Target, the TfoX N-terminal domain-containing protein from Pseudomonadota: MSTTDSGFADYCCELLASLGPCHAKRMFGGWGISCDGLTVAVIADLGDGDTLWLKASADNRAIYEAEGCKRFVYTAKGEPRGMNYYSAPADAMESPALMRDWAQLAWQAALAARKPPSAKARKKSVPGRPKPV

Starting binder, a 67-residue minibinder: GYEEFVEIVIKEFGPEYKSYAEMMRKNMSPEFKKMLEEVLEAKRNGSPAYPALFLEFMERLMAKAAQ

Modelled complex:
């Protein structure tokens, strides 16, 4: 499925509405989706049709992997390169309610990306804090 | 190059973001230079990775400017 007009992008913003108003910005090659000025997702077709890719962080990408989501992988100079984005779970694409917890993971990744990475800056007392999914 | 990137930043983010392009010139590490080359190559080649690459580069640039 090729890159669509704004219909899919608008739908993805509706799915992410638990974060507040999200804005899809048309870009060459796809869309960027932001909430409150921070990127939380992109839309791109990496071979399986237009796909919503949720932002991940080093702290939470294992949650996406445990769900079986695909990592965003592209080819640069003949070599595969992974980015910290993962395909949204298929059930999350069905409703904003099912997307809500995934949207929060993307939001936390967006917040983490604004700060310099410092593993010791997180003062949470819950070590190894896996998400429900 | 740099001039091409400045045009893209203004078009994609708006003219108020031109200062980030200036910050890039003053802080052009080998890492940032490699990232910029990847972004520009992705755009020239019509790569579907371009939105993610551009947004990640801008994110890293803005994070650097905040330090």
């Amino acid at each position: 499925m090729s890159t669509t007009d704004s219909g899919f992008a608008d739908y993805c913003c509706e799915l992410l509405a638990s974060l507040g108003p999200c804005h899809a910005k048309r870009m060459f090659g796809g869309w960027g989706i932001s909430c409150d000025g921070l990127t939380v997702a992109v839309i791109a077709d990496l071979g399986d049709g237009d796909t919503l890719w949720l932002k991940a962080s080093a702290d939470n990408r294992a949650i996406y992997e445990a769900e079986g989501c695909k990592r965003f992988v592209y080819t640069a100079k003949g070599e595969p390169r992974g980015m910290n984005y993962y395909s949204a779970p298929a059930d999350a694409m069905e409703s904003p309610a099912l997307m809500r917890d995934w949207a929060q993971l993307a939001w936390q990744a967006a917040l983490a990306a604004r700060k310099p990475p410092s593993a010791k800056a997180r003062k949470k007392s819950v070590p190894g804090r896996p998400k429900p999914v | 190059g740099y001039e091409e990137f400045v045009e893209i930043v203004i078009k994609e983010f708006g003219p108020e973001y031109k200062s980030y392009a200036e910050m890039m010139r003053k802080n052009m590490s080998p890492e940032f230079k490699k990232m910029l080359e990847e972004v520009l190559e992705a755009k020239r080649n019509g790569s579907p990775a371009y939105p993610a690459l551009f947004l990640e580069f801008m994110e890293r640039l803005m994070a650097k400017a905040a330090q």

The site lay mainly on the target's strands and neighbouring loops. Hydrophobic and aromatic side chains, including Met27, Phe28, Leu46, Phe72, Tyr74, Met83 and Tyr85, sat alongside the basic Lys25, Lys55 and Arg81. The binder met them chiefly with its fourth helix, helped by its first and third. All structures and binding effects here were computed rather than measured, and they may be mistaken.

Each mutant carried one or more replacements in the binder and was compared with the parent, the best design up to that point.

## Mutant 1: positions 12, 54 and 59

With glutamate 12 to lysine, phenylalanine 54 to valine and glutamate 59 to glutamine, the binder's engagement with the target was predicted to be impaired. In the first helix, Lys12 kept the backbone hydrogen bond to target Lys25 and added contacts with Arg26 and Met27. In the fourth, Val54 offered target Met27 a smaller side chain, while Gln59 traded the salt bridge to Lys55 for a hydrogen bond. Binder Glu56 took up that bridge, so no single cause stood out.

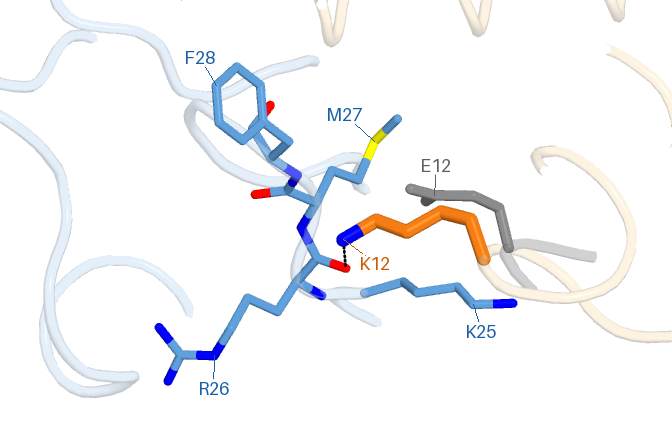
Glutamate 12 to lysine beside target Lys25, Arg26, Met27 and Phe28, with the old side chain gray, the new one orange and target residues blue. Dashes in these pictures mark polar contacts in a single prediction; the description keeps to bonds found in a majority of the models.

## Mutant 2: position 52

Alanine 52 to glycine, compared with the parent, was predicted to reduce affinity greatly. From the fourth helix, Ala52 had nestled against target Phe72, Met83 and Tyr85. Glycine only grazed Phe72 and Tyr74, and the binder shifted. Losing the methyl group probably left a hydrophobic hollow unfilled and may also have loosened the helix.

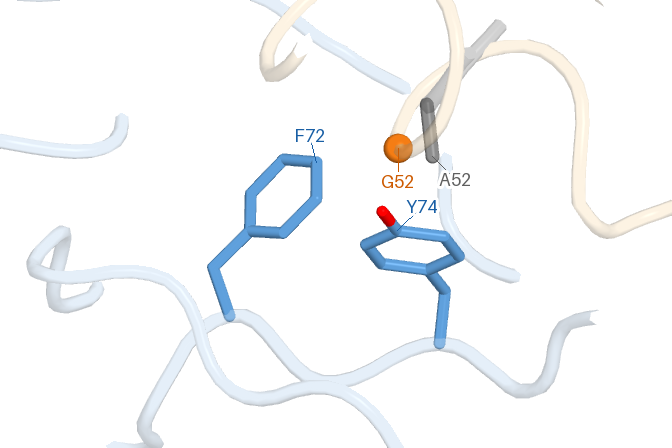
Alanine 52 to glycine near target Phe72 and Tyr74, with the old binder laid onto the new pose.

## Mutant 3: position 52

Alanine 52 to lysine, when placed in the parent, shifted predicted binding sharply for the worse. No reliable bound arrangement emerged. A long, charged side chain probably could not fit where alanine had met target Phe72, Met83 and Tyr85. Together with the glycine result, this suggested a snug space suited to a methyl group.

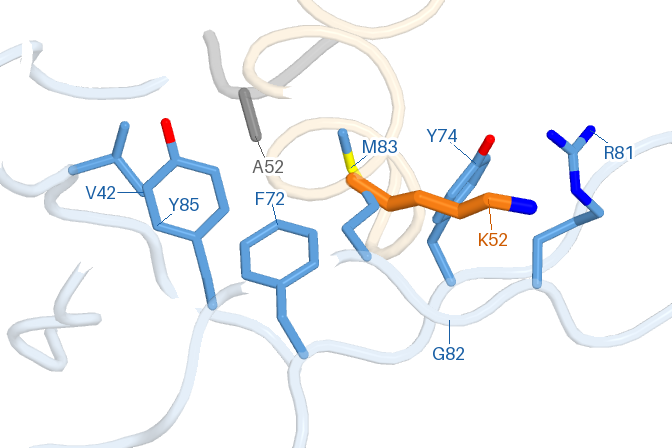
Alanine 52 to lysine, laid onto the parent's pose, among target Val42, Phe72, Tyr74, Met83 and Tyr85.

## Mutant 4: position 51

Swapping proline 51 to leucine left the binder a weaker predicted partner. Pro51, early in the fourth helix, had rested on target Met27, Gly29 and Gly30. Leucine reached further, to Phe28, Trp31 and Val42, but binder Lys43 lost its hold on target Phe28. The added bulk may have disturbed the neighbouring fit.

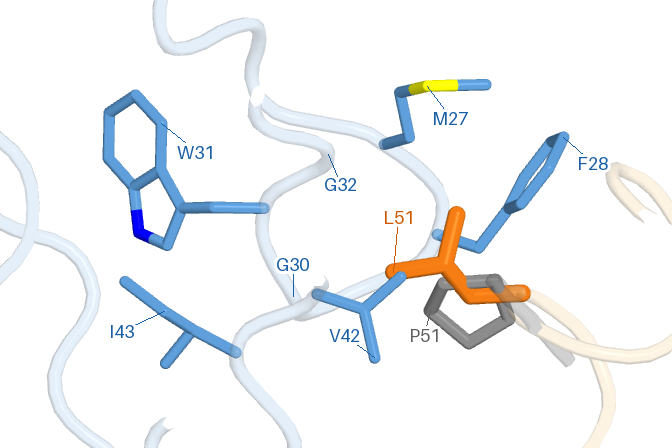
Proline 51 to leucine beside target Met27, Phe28, Gly30, Trp31 and Val42.

## Mutant 5: position 13

Introduced into the parent, phenylalanine 13 to leucine produced a predicted gain in binding. Phe13, in the first helix, had made no lasting contact with the target, and leucine only brushed its Lys25. So light a touch hardly explained the gain, which may have come from the binder's internal packing. Leu13 was carried forward.

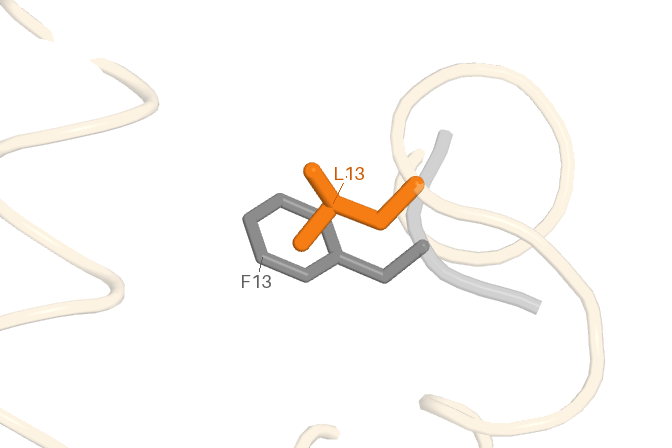
Phenylalanine 13 to leucine, with no target residue close enough to be drawn.

## Mutant 6: positions 43, 51 and 62

When the binder took on lysine 43 to arginine, proline 51 to valine and methionine 62 to isoleucine, its predicted engagement was enhanced. Arg43, in the third helix, lay against target Phe28 as lysine had. Val51 kept target Met27 and reached Val42 in place of the glycines. Further along the fourth helix, Ile62 settled against target Arg114, which methionine had only skimmed. The branched side chains may have fitted more closely, but no replacement could be credited alone. All three entered the parent.

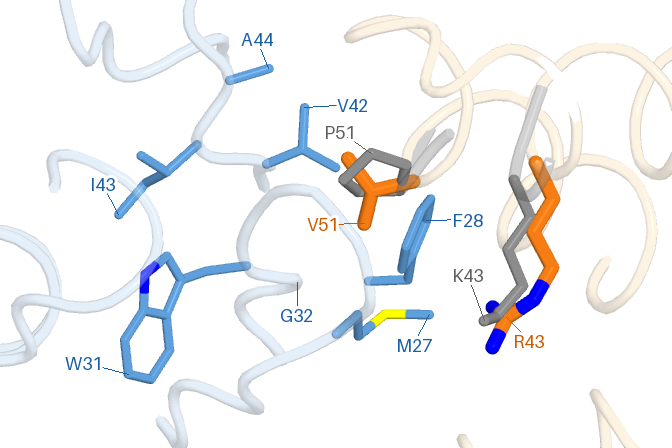
Proline 51 to valine and lysine 43 to arginine near target Met27, Phe28, Trp31 and Val42.

## Mutant 7: positions 12, 52 and 53

Together, glutamate 12 to isoleucine, alanine 52 to glycine and leucine 53 to tyrosine were predicted to lower affinity far below the parent's. The complex could not be modelled with confidence. In this parent, Glu12 had lain against target Met27 and hydrogen-bonded to the Phe28 backbone, which an isoleucine side chain cannot do. Leu53 had covered target Tyr74 and Met83. Gly52 had already been costly alone, so the other replacements could not be judged separately.

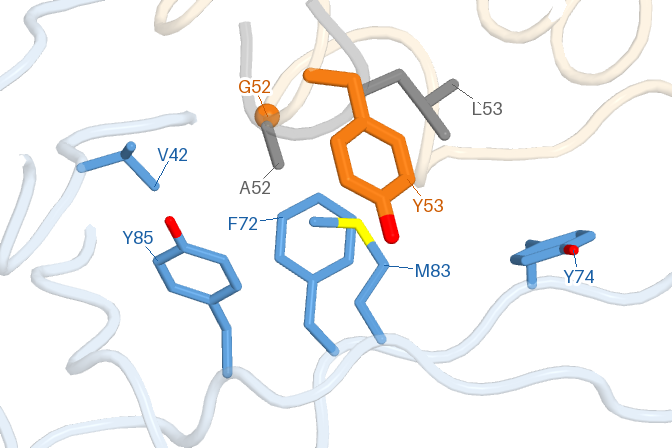
Alanine 52 to glycine and leucine 53 to tyrosine near target Phe72, Tyr74, Met83 and Tyr85.

## Mutant 8: position 56

Placed in the parent, glutamate 56 to aspartate shifted predicted binding favorably. Glu56, midway along the fourth helix, had simply leaned on target Met83. Aspartate kept that contact, formed a salt bridge with Lys55, and both touched and hydrogen-bonded to Tyr85. Binder Glu59 gave up target Lys55 and engaged Ala113 and Arg114, including the latter's backbone. The shorter side chain apparently held its carboxylate at a better distance for Lys55 and Tyr85. Asp56 was kept.

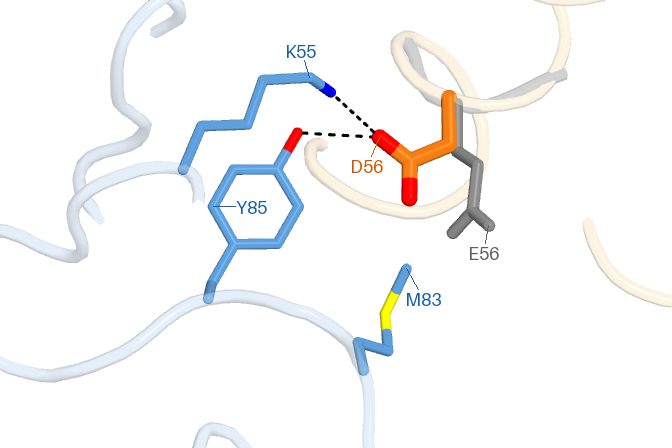
Glutamate 56 to aspartate beside target Lys55, Met83 and Tyr85.

## Mutant 9: positions 12, 53 and 56

Exchanging glutamate 12 to tyrosine, leucine 53 to phenylalanine and aspartate 56 to glutamine made the binder much weaker in the prediction. It found no dependable placement. Glutamine lacked the charge that had paired with target Lys55, and aromatic rings may have been awkward near target Met27, Tyr74 and Met83. The loss could not be divided among the three.

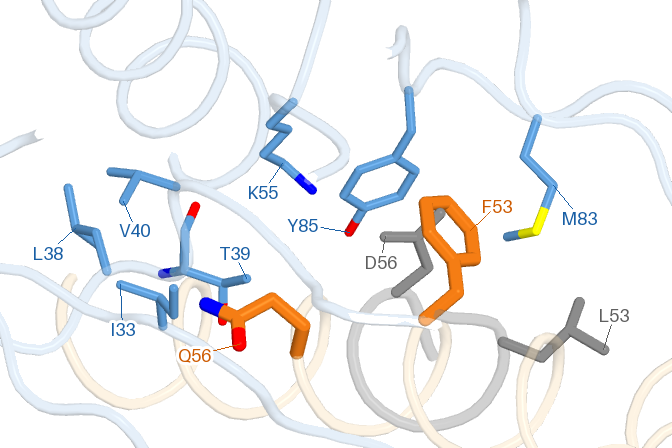
Aspartate 56 to glutamine and leucine 53 to phenylalanine, laid onto the parent's pose, near target Lys55, Met83 and Tyr85.

## Mutant 10: positions 38, 50 and 67

Introduced together, glutamate 38 to lysine, tyrosine 50 to phenylalanine and glutamine 67 to methionine produced little net change in computed binding. Lys38, in the third helix, lost the salt bridge to target Arg81, but nearby binder Glu41 formed one and perhaps compensated. Phe50 met target Phe28 as tyrosine had, suggesting that the ring mattered more than the hydroxyl. The terminal Met67 sat more firmly on target Pro116. The parent was retained.

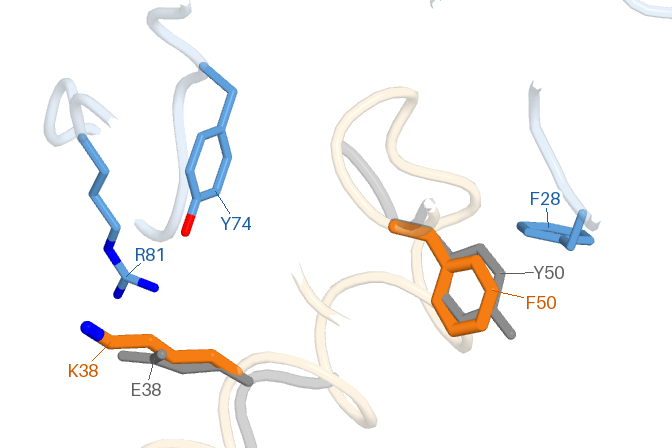
Glutamate 38 to lysine and tyrosine 50 to phenylalanine near target Phe28, Tyr74 and Arg81.

## Mutant 11: position 12

With glutamate 12 to aspartate, engagement with the target was expected to be severely impaired. Glutamate had lain along target Met27 and hydrogen-bonded to the Phe28 backbone, whereas aspartate made only glancing contact from Lys25 to Phe28. The charge was unchanged, so the loss probably reflected reach. The same shortening that had helped at position 56 was costly here.

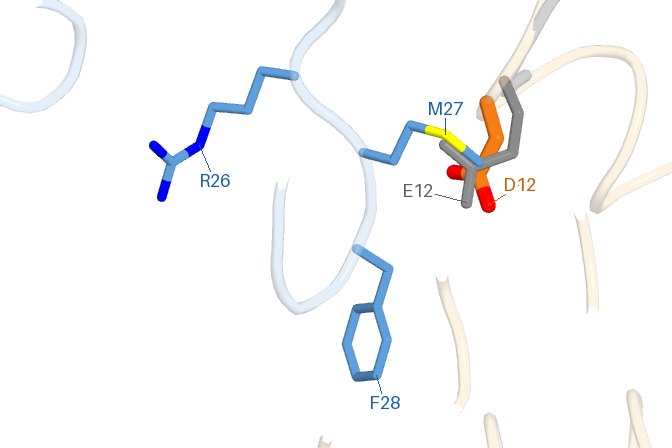
Glutamate 12 to aspartate beside target Arg26, Met27 and Phe28.

## Mutant 12: positions 51, 55 and 56

Valine 51 to leucine, leucine 55 to glutamine and aspartate 56 to isoleucine, compared with the parent, were predicted to cut affinity steeply. No credible complex was obtained. The mutant enlarged the side chain now facing target Met27, Gly30 and Trp31, made another partner of Met27 polar, and removed the carboxylate serving Lys55 and Tyr85. Any of these could have contributed.

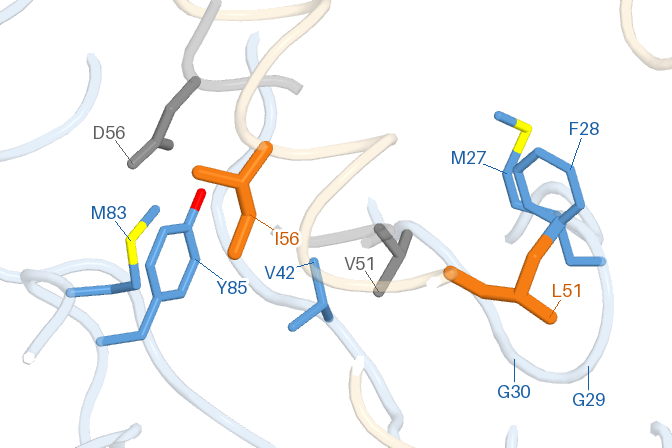
Valine 51 to leucine and aspartate 56 to isoleucine near target Met27, Gly30, Val42, Met83 and Tyr85.

## Mutant 13: position 51

Valine 51 to leucine, placed alone in the parent, moved predicted binding strongly in the unfavorable direction. Leucine kept valine's contacts with target Met27, Gly30 and Trp31 and added Val42. However, binder Glu12 lost its hydrogen bond to the target's Phe28 backbone, and Leu13, by now resting on target Lys25, came away. As in mutant 4, leucine seemed to gain local contact at the expense of the surrounding fit.

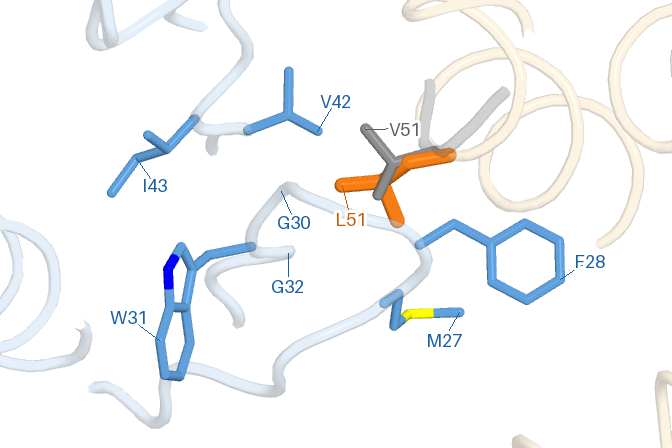
Valine 51 to leucine beside target Met27, Gly30, Trp31 and Val42.

## Mutant 14: position 41

Swapping glutamate 41 to aspartate left an about equally good binder in the prediction. Glu41, in the third helix, had only just reached target Lys77, and aspartate made no consistent contact. That marginal interaction had apparently contributed little. The parent stayed as it was.

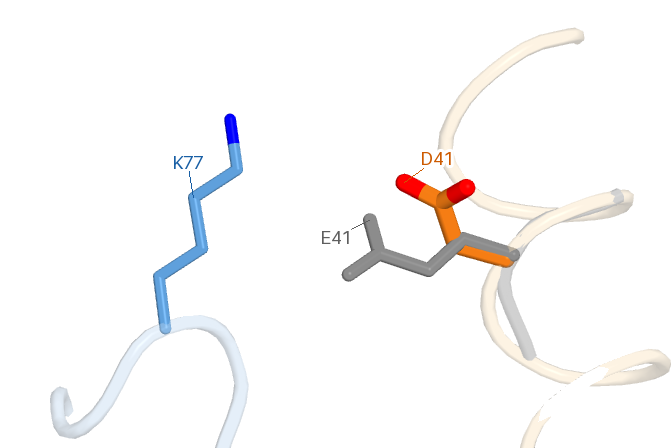
Glutamate 41 to aspartate near target Lys77.

## Mutant 15: position 48

Introduced into the parent, proline 48 to glutamate produced a predicted loss in binding. Pro48, in the loop before the fourth helix, had rested on target Leu46. Glutamate kept that contact but also met target Asp45. Bringing like charges together, and giving up proline's rigidity, may both have cost something.

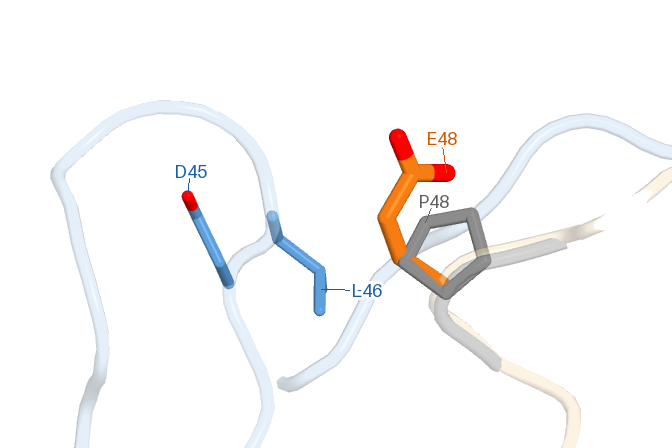
Proline 48 to glutamate beside target Asp45 and Leu46.

## Mutant 16: position 49

When the binder took on alanine 49 to tyrosine, its modelled engagement was greatly impaired. At the start of the fourth helix, tyrosine met target Phe72 and Tyr74 just as alanine had. Elsewhere, binder Asp56 lost its bonds to target Lys55 and Tyr85, Glu59 returned to Lys55, and Leu13 left target Lys25. The large ring probably propped the helix out of its closest fit.

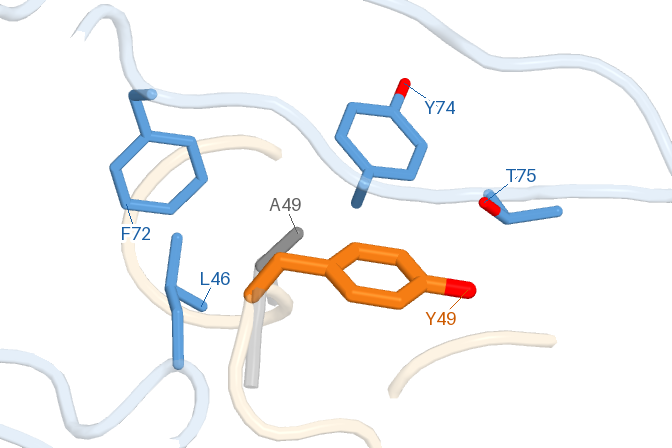
Alanine 49 to tyrosine near target Leu46, Phe72, Tyr74 and Thr75.

## Mutant 17: position 51

Valine 51 to serine, compared with the parent, was predicted to reduce affinity. Serine kept target Met27 but no longer reached Gly30 or Trp31. Binder Ala52 picked up target Val42, while Glu59 lost its hydrogen bond to the target's Arg114 backbone. A small polar side chain probably underfilled a space that leucine had overfilled.

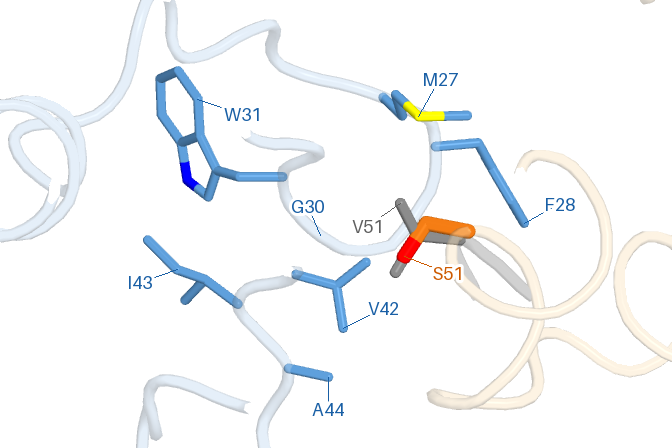
Valine 51 to serine beside target Met27, Gly30, Trp31 and Val42.

## The best design and what the target favored

The best design was mutant 8, predicted to bind far better than the starting binder. It carried phenylalanine 13 to leucine, lysine 43 to arginine, proline 51 to valine, glutamate 56 to aspartate and methionine 62 to isoleucine.

Final binder: GYEEFVEIVIKELGPEYKSYAEMMRKNMSPEFKKMLEEVLEARRNGSPAYVALFLDFMERLIAKAAQ

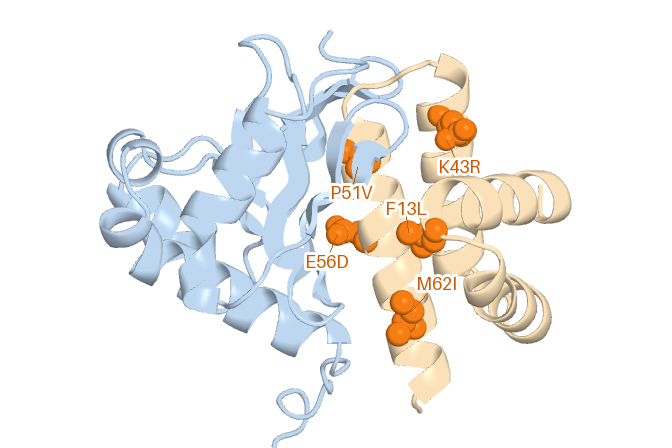
The whole final complex, with the target pale blue, the binder pale orange and the side chains that differ from the start as orange spheres.

The predictions favored a fourth helix seated closely on the target's hydrophobic surface, with small side chains at the tightest points. These were alanine at 49 against target Phe72 and Tyr74, alanine at 52 against Phe72, Met83 and Tyr85, and valine at 51 against Met27, Gly30 and Trp31. Around them, binder Leu53 covered target Tyr74 and Met83, Phe54 and Leu55 covered Met27, Tyr50 and Arg43 met Phe28, and Ile62 met Arg114, although none of these was varied alone. Proline at 48 and leucine at 13 were each preferred to the alternative modelled.

At the polar contacts, the predictions favored acids of the appropriate length: glutamate at 12 to reach the target's Phe28 backbone, and aspartate at 56 for Lys55 and Tyr85, with binder Glu59 pairing with target Arg114. The third helix's acids at 38 and 41 appeared more forgiving. The choices to avoid were a large ring at 49, glycine or lysine at 52, leucine or serine at 51, a shortened acid at 12, and an acid at 48 beside target Asp45.